Biochemist: The target is a bovine galectin: MDCSPPGSSVHRISQPNPYQQSVSLAVGFMVKIMGNLESSCGKNPELVVDFCTGIEEDSDIAFHFRVYTNSMVVMNSFQKGGWQEEKRMFSDPFMPGQPFELRFLVLENEYKVFVNNESFCQFAHRLPLQSVKMLKVKGDTVLTSVDTF

The starting design is a 70-residue minibinder: MTIAEELEKIKAEIIAEFEKTNDFKKAYRQMERLAEVADRPDATESDTELFHAILRELNQYLREKRAAQQ

Backbone model:
Amino acid sequence: MDCSPPGSSVHRISQPNPYQQSVSLAVGFMVKIMGNLESSCGKNPELVVDFCTGIEEDSDIAFHFRVYTNSMVVMNSFQKGGWQEEKRMFSDPFMPGQPFELRFLVLENEYKVFVNNESFCQFAHRLPLQSVKMLKVKGDTVLTSVDTF
Amino acid sequence: MTIAEELEKIKAEIIAEFEKTNDFKKAYRQMERLAEVADRPDATESDTELFHAILRELNQYLREKRAAQQ
């Protein structure tokens, strides 16, 4: 029997309810998310952005972008019930309690990610970009806006 | 060596190397070593919590060092 507590918080939907928006990606498509990360109960805030193939909880996730503030940023895909190879960034540009601007630019071979107008990272497409149907934003954030272009 | 002991050892090595080299990019690259240890199948929830705590300490340390060079 596995006695380790699972890392199930990665898959858990927490309050408040996540922001969700139907999207159709193409090369040049951009998402801009404005908000502020808020600590609660002395915990470090987290932010999750998912580019999903559907609205269901078990839908594939073409691009999972998760911020563990002051720790790291992780990126992955979720395919056929399983997480794939994790990509990590250890330079965390998010400052809790301050406004942030997060942009995702869809390019031919990758998503390009900008934080506060600076290039931060990229994530190569693992699922066809055309398979993405839903943007979800969740975590310890107060969203000011979510804009698509 | 336990996972926790390995994590603490790697943290100390990253700090010592940074004090010698003042190389921010290298310090961030070395943090992957922490993630490799934390990814072991026998890592407990406590080990994962320590991993994140160590990353937070290192990020704070490096932010302070960078600010001091401005």

All structures and binding effects here are predicted by computation, not measured.

What does the first mutant, R56Y+R63F, do?

Structural biologist: In binder helix 3, Arg56 lies against the target's Asn44, Asn70 and Ser71 and hydrogen-bonds to its Thr69 backbone, while Arg63 hydrogen-bonds to target Asn70. The mutant is a far poorer predicted binder than its parent, the best design so far. It has no reliable placement, perhaps because aromatic rings cannot reproduce arginine's bonds to this polar loop.

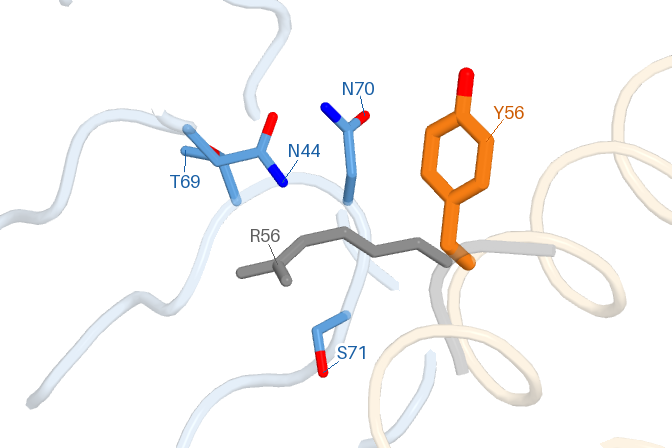
R56Y, with the old side chain gray, the new one orange, and target Asn44, Thr69, Asn70 and Ser71 blue. In every panel, a dashed line is a polar contact in that particular model; a bond that most other predictions lack is treated as absent in the text.

Biochemist: What about D39I+L55K+R56A?

Structural biologist: Besides Arg56, this replaces helix 2's Asp39, which pairs with target Arg88, and helix 3's Leu55, which nestles against target Ser71, Met72 and Phe90. By the score it is far inferior. No dependable pose emerges. Putting a charge on that largely hydrophobic patch may be costly, though the mutations cannot be separated.

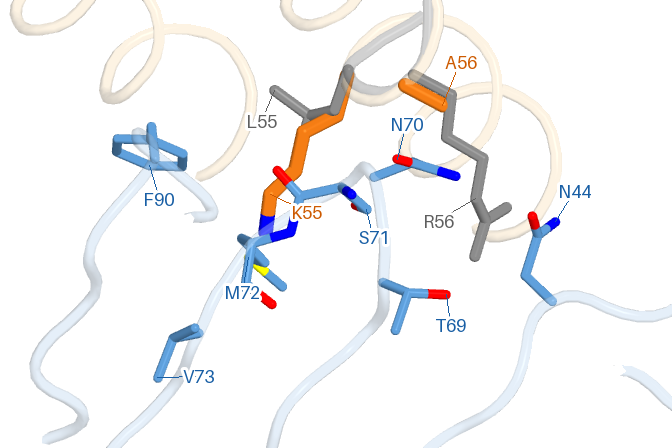
L55K+R56A overlaid on the parent's pose, near target Asn70, Ser71, Met72 and Phe90.

Biochemist: And E32F+E45D+L55R?

Structural biologist: Leu55 changes again. Helix 2's Glu32 forms a salt bridge with target Arg88 and touches Phe90; helix 3's Glu45 has no lasting contact. This is a much poorer predicted binder, with uncertain docking. Arginine may suit the hydrophobic patch no better than lysine.

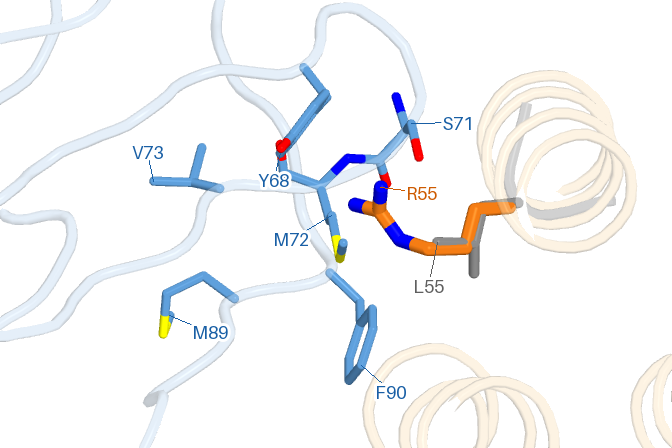
L55R overlaid on the parent's pose, near target Ser71, Met72 and Phe90.

Biochemist: How does E45V+L55Y+R56Y fare?

Structural biologist: Along with the noncontacting Glu45, it swaps the leucine on target Met72 and Phe90 and the arginine on the polar loop. It comes out far inferior by the score. Its position is unresolved, but two bulky tyrosines could be hard to accommodate.

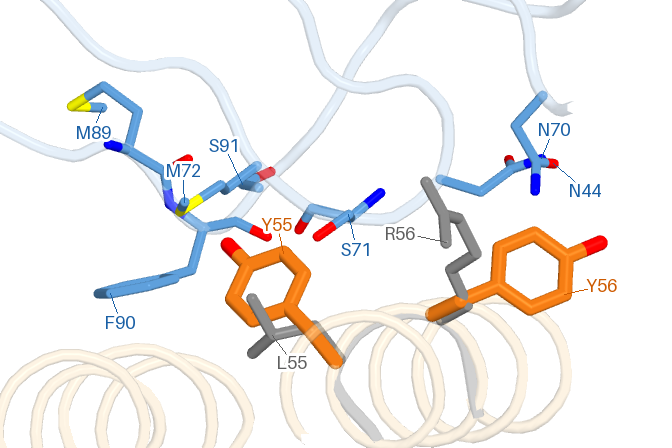
L55Y+R56Y overlaid on the parent's pose, near target Asn70, Ser71, Met72 and Phe90.

Biochemist: What happens with A43L+E45P+F51W?

Structural biologist: Binder Ala43, in a loop, and Glu45 make no regular contact, while helix 3's Phe51 rests on target Met72. The result is a much poorer predicted binder without a settled pose. Tryptophan might crowd the interface, or proline might disturb the start of the helix.

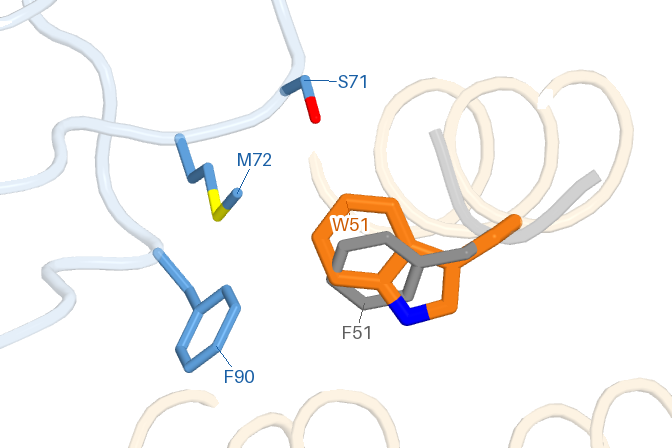
F51W with target Ser71, Met72 and Phe90.

Biochemist: And A35L+D39G?

Structural biologist: In helix 2, Ala35 sits against target Arg88 and Phe90, and Asp39 pairs with that arginine near the target's like-charged Glu86. The mutant is far inferior by the score. Leu35 keeps alanine's partners and Gly39 has none. Binder Asn59 leaves target Asn70 and gains a bond to the Phe90 backbone. Leucine's bulk may shift the binder, or glycine may loosen the helix.

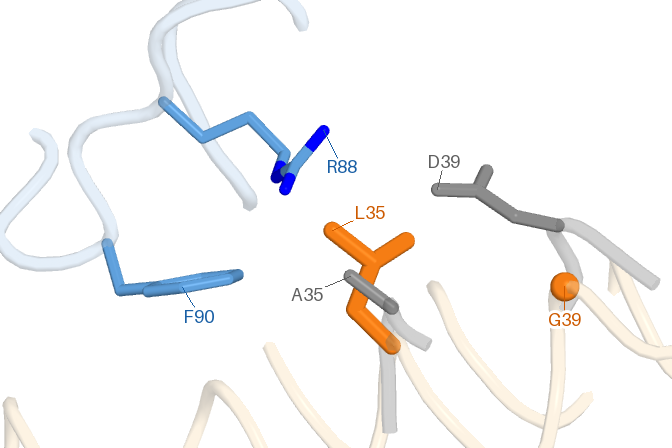
A35L+D39G with target Arg88 and Phe90.

Biochemist: What of A43M+L55Q+R56H?

Structural biologist: Binder Ala43 has no steady partner, but Leu55 and Arg56 cover the hydrophobic patch and polar loop. Replacing them gives a far poorer predicted binder that cannot be placed with confidence. Glutamine is plausibly too polar for the patch, and histidine too short to reach target Thr69.

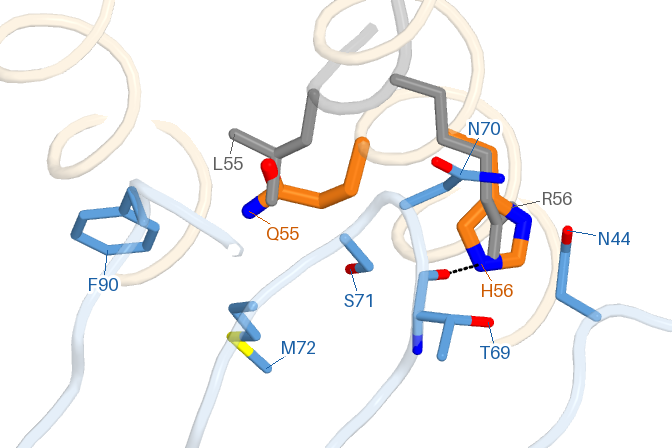
L55Q+R56H with target Thr69, Asn70, Ser71, Met72 and Phe90.

Biochemist: How about M31L+E32K+N59D?

Structural biologist: Binder Met31 and Glu32 touch target Phe90, with Glu32 also bridging to Arg88. Helix 3's Asn59 hydrogen-bonds to the backbone of target Asn70 and Ser71. The score rates this mutant far inferior, and its pose is unreliable. Lysine could repel Arg88, and aspartate lacks asparagine's hydrogen-bond donor.

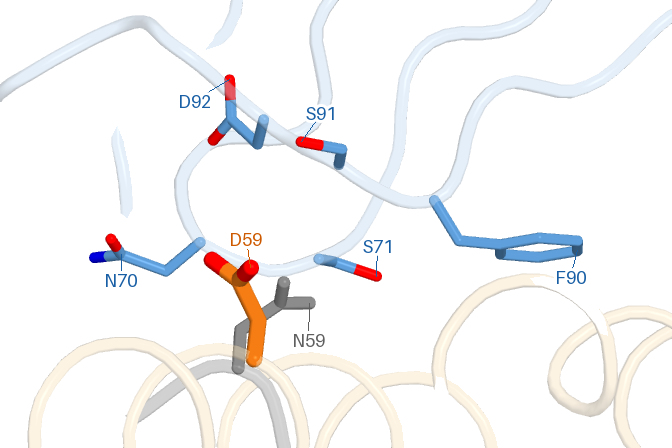
N59D overlaid on the parent's pose, near target Asn70, Ser71, Phe90 and Asp92.

Biochemist: What does Y28K+D39A do?

Structural biologist: Helix 2's Tyr28 leans on target Phe90 and Ser91, and Asp39 lies by target Arg88 and Glu86. This is a better predicted binder and becomes the parent. Lys28 touches Phe90 and hydrogen-bonds to its backbone, while Ala39 only grazes Arg88. Target Asn70 loses its packing with binder Asn59 and its bond to Arg63. The new backbone bond, less repulsion from Glu86, or both may outweigh those losses.

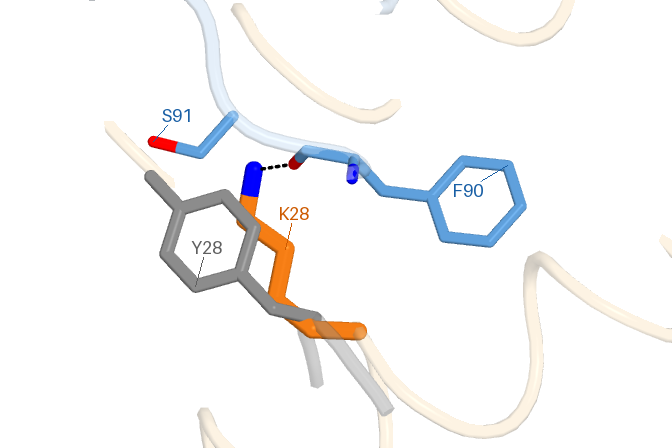
Y28K with target Phe90 and Ser91.

Biochemist: And H52M+R56M?

Structural biologist: Helix 3's His52 contacts target Tyr68 and Met72 and hydrogen-bonds to Ser71, while binder Arg56 holds the Thr69 backbone. Against the new parent, the mutant is far inferior by the score. There is no trustworthy pose, possibly because methionines cannot supply those hydrogen bonds.

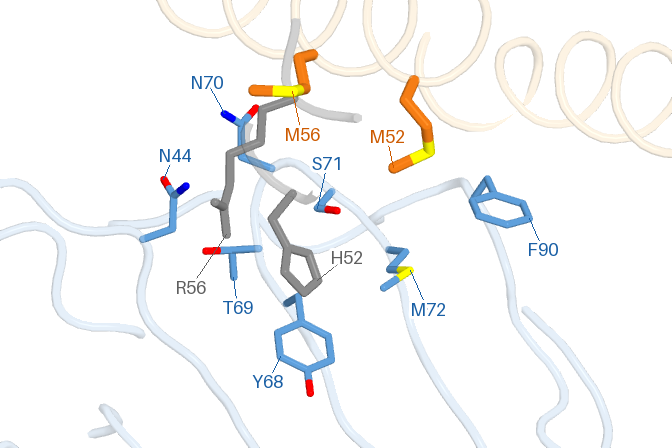
H52M+R56M with target Tyr68, Thr69, Ser71 and Met72.

Biochemist: What about R56K+R63M?

Structural biologist: Binder Arg56 still lines the polar loop, whereas Arg63 now only brushes target Asn70. The pair makes a much poorer predicted binder with no clear docking. Since lysine keeps the charge, arginine's reach and branched tip may be what matters at 56, though R63M could contribute.

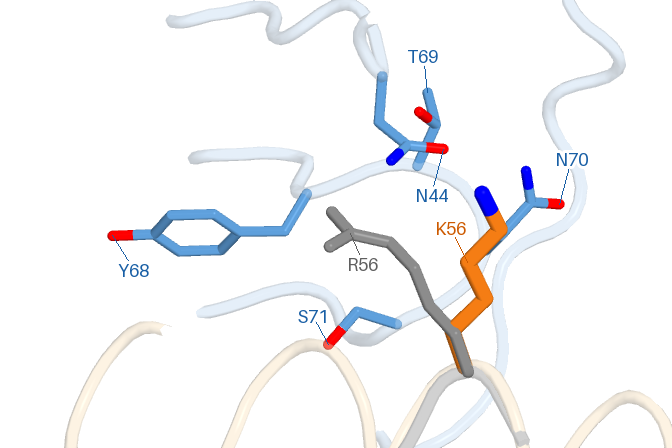
R56K overlaid on the parent's pose, near target Asn44, Thr69, Asn70 and Ser71.

Biochemist: How does K28F+E32D compare?

Structural biologist: Binder Lys28 bonds to the target's Phe90 backbone, and Glu32 pairs with its Arg88. By the score, the mutant is far inferior. Both new residues touch Phe90 and Asp32 keeps the salt bridge, but the backbone bond disappears. Binder Ala35 and His52 also lose contact with target Phe90 and Met72, respectively. The missing bond and looser fit may share the blame.

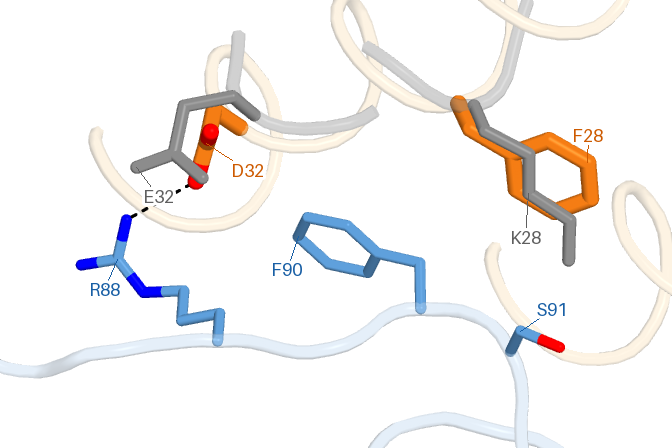
K28F+E32D with target Arg88, Phe90 and Ser91.

Biochemist: And K25A+K28Y+E32Q?

Structural biologist: The same two Phe90 neighbors change, plus helix 2's Lys25, which has no stable contact. This is a far poorer predicted binder. Ala25 stays uninvolved, Tyr28 returns to target Phe90 and Ser91 without the backbone bond, and Gln32 keeps only Phe90. Losing both polar links is a plausible cause.

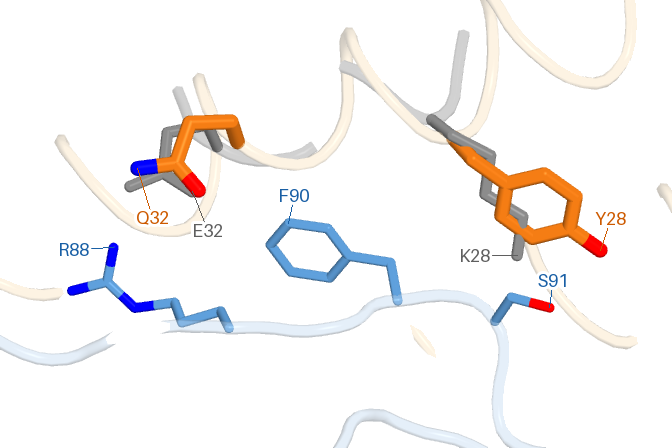
K28Y+E32Q with target Arg88, Phe90 and Ser91.

Biochemist: What comes of E32M+L55K+N59T?

Structural biologist: The original residues engage target Arg88, the hydrophobic patch, and the Asn70 and Ser71 backbone, respectively. The mutant proves far inferior by the score and finds no convincing position. Lysine at 55 is again suspect, but all three attachments change together.

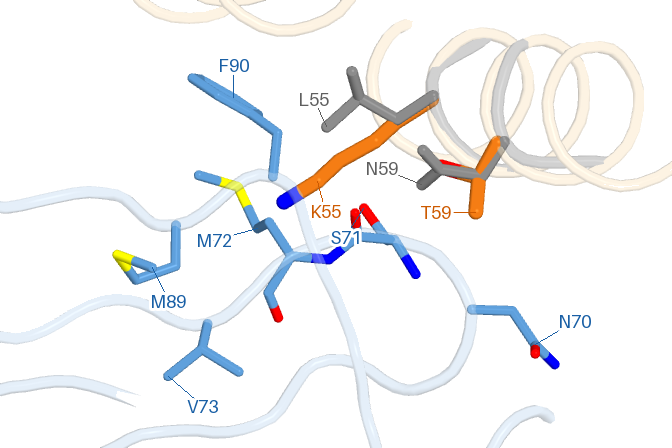
L55K+N59T overlaid on the parent's pose, near target Asn70, Ser71, Met72 and Phe90.

Biochemist: What about A12P+E36D?

Structural biologist: Helix 1's Ala12 makes no consistent contact, and helix 2's Glu36 scarcely reaches target Arg88. The mutant is superior by the score, so both mutations carry forward. Asp36 forms a salt bridge with Arg88, while Pro12 stays off the target. The bridge is the likelier cause, although proline could reshape helix 1.

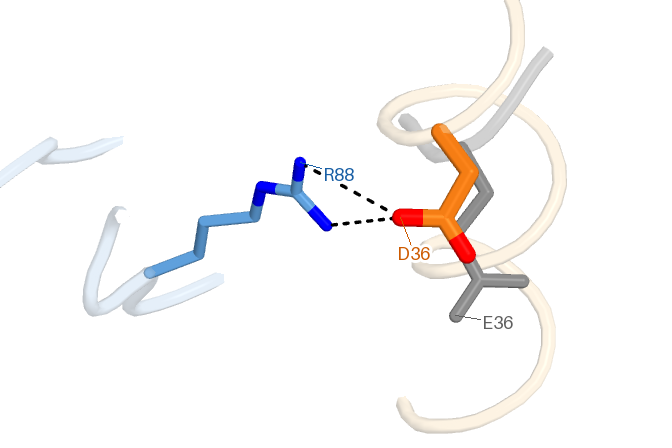
E36D with target Arg88.

Biochemist: And M31R+S46A?

Structural biologist: Binder Met31 rests on target Phe90; helix 3's Ser46 has no persistent partner. The score is about level, and the parent stays. Arg31 still touches Phe90, Ala46 gains no contact, and binder Lys28 loses its backbone bond. Arginine's long hydrocarbon stem may stand in for methionine.

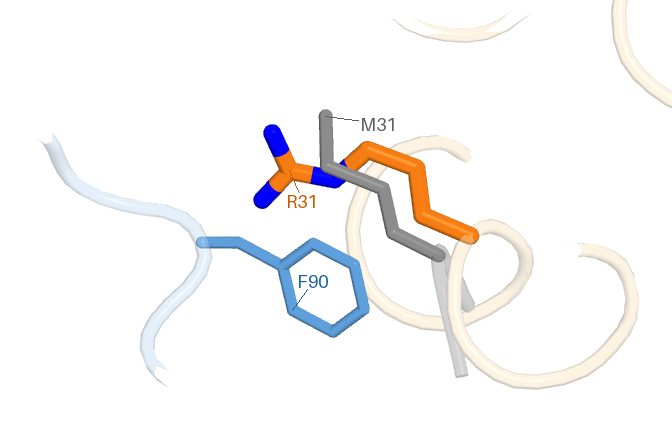
M31R with target Phe90.

Biochemist: How does E32N+F51L+Q60K do?

Structural biologist: Binder Glu32 contacts target Arg88 and Phe90, Phe51 lies on target Met72, and helix 3's Gln60 has no regular contact. This is a better predicted binder and replaces the parent. Asn32 hydrogen-bonds to Arg88 and still touches Phe90, Leu51 hardly meets Met72, and Lys60 finds no steady partner. With binder Asp36 pairing with Arg88, a neutral bond at 32 may suffice, but the contacts do not clearly explain the gain.

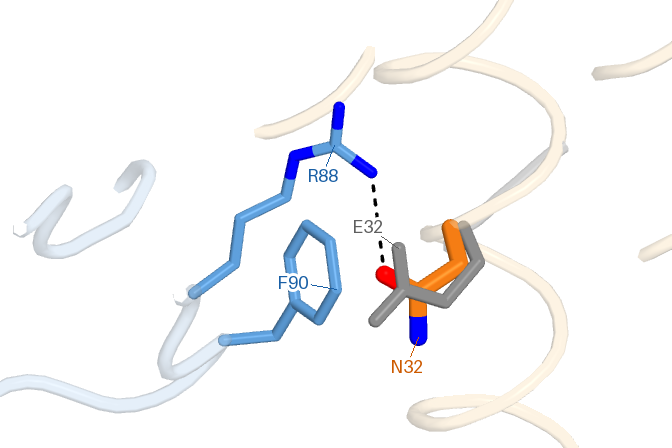
E32N with target Arg88 and Phe90.

Biochemist: Which design is best overall?

Structural biologist: That one, carrying A12P+Y28K+E32N+E36D+D39A+F51L+Q60K. It is a far better predicted binder than the start, with a confidently modelled interface. Its sequence is: MTIAEELEKIKPEIIAEFEKTNDFKKAKRQMNRLADVAARPDATESDTELLHAILRELNKYLREKRAAQQ

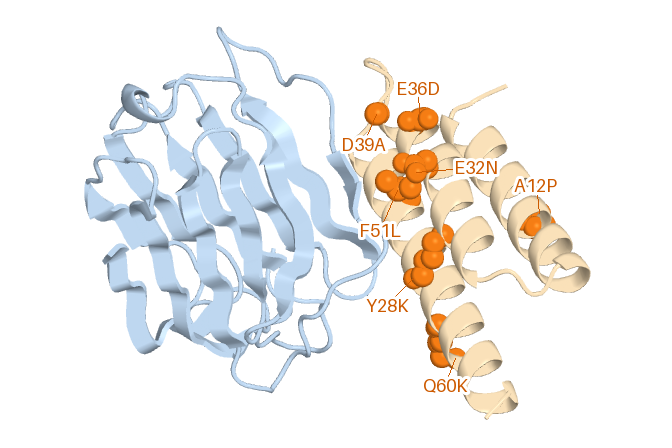
The final complex, with the target pale blue, the binder pale orange, and side chains that differ from the start as orange spheres.

Biochemist: So what does this target want from a binder?

Structural biologist: The predictions favor two helices sharing the work. Helix 2 surrounds target Phe90 and Arg88, with Lys28 bonding to the Phe90 backbone, a long side chain at 31, a small alanine at 35, and Asn32 and Asp36 as short polar partners for Arg88. Helix 3 sets hydrophobic Leu55 on target Met72 and Phe90, while its His52, Arg56 and Asn59 hydrogen-bond along target Thr69 to Ser71.

They disfavor charged, polar or aromatic replacements at binder position 55, any tested substitute for Arg56, even lysine, and giving up the hydrogen bonds at 52 and 59. Aromatics at 28 and extra bulk at 35 or 51 also look best avoided. Because every mutant combines mutations, each of these preferences is an inference.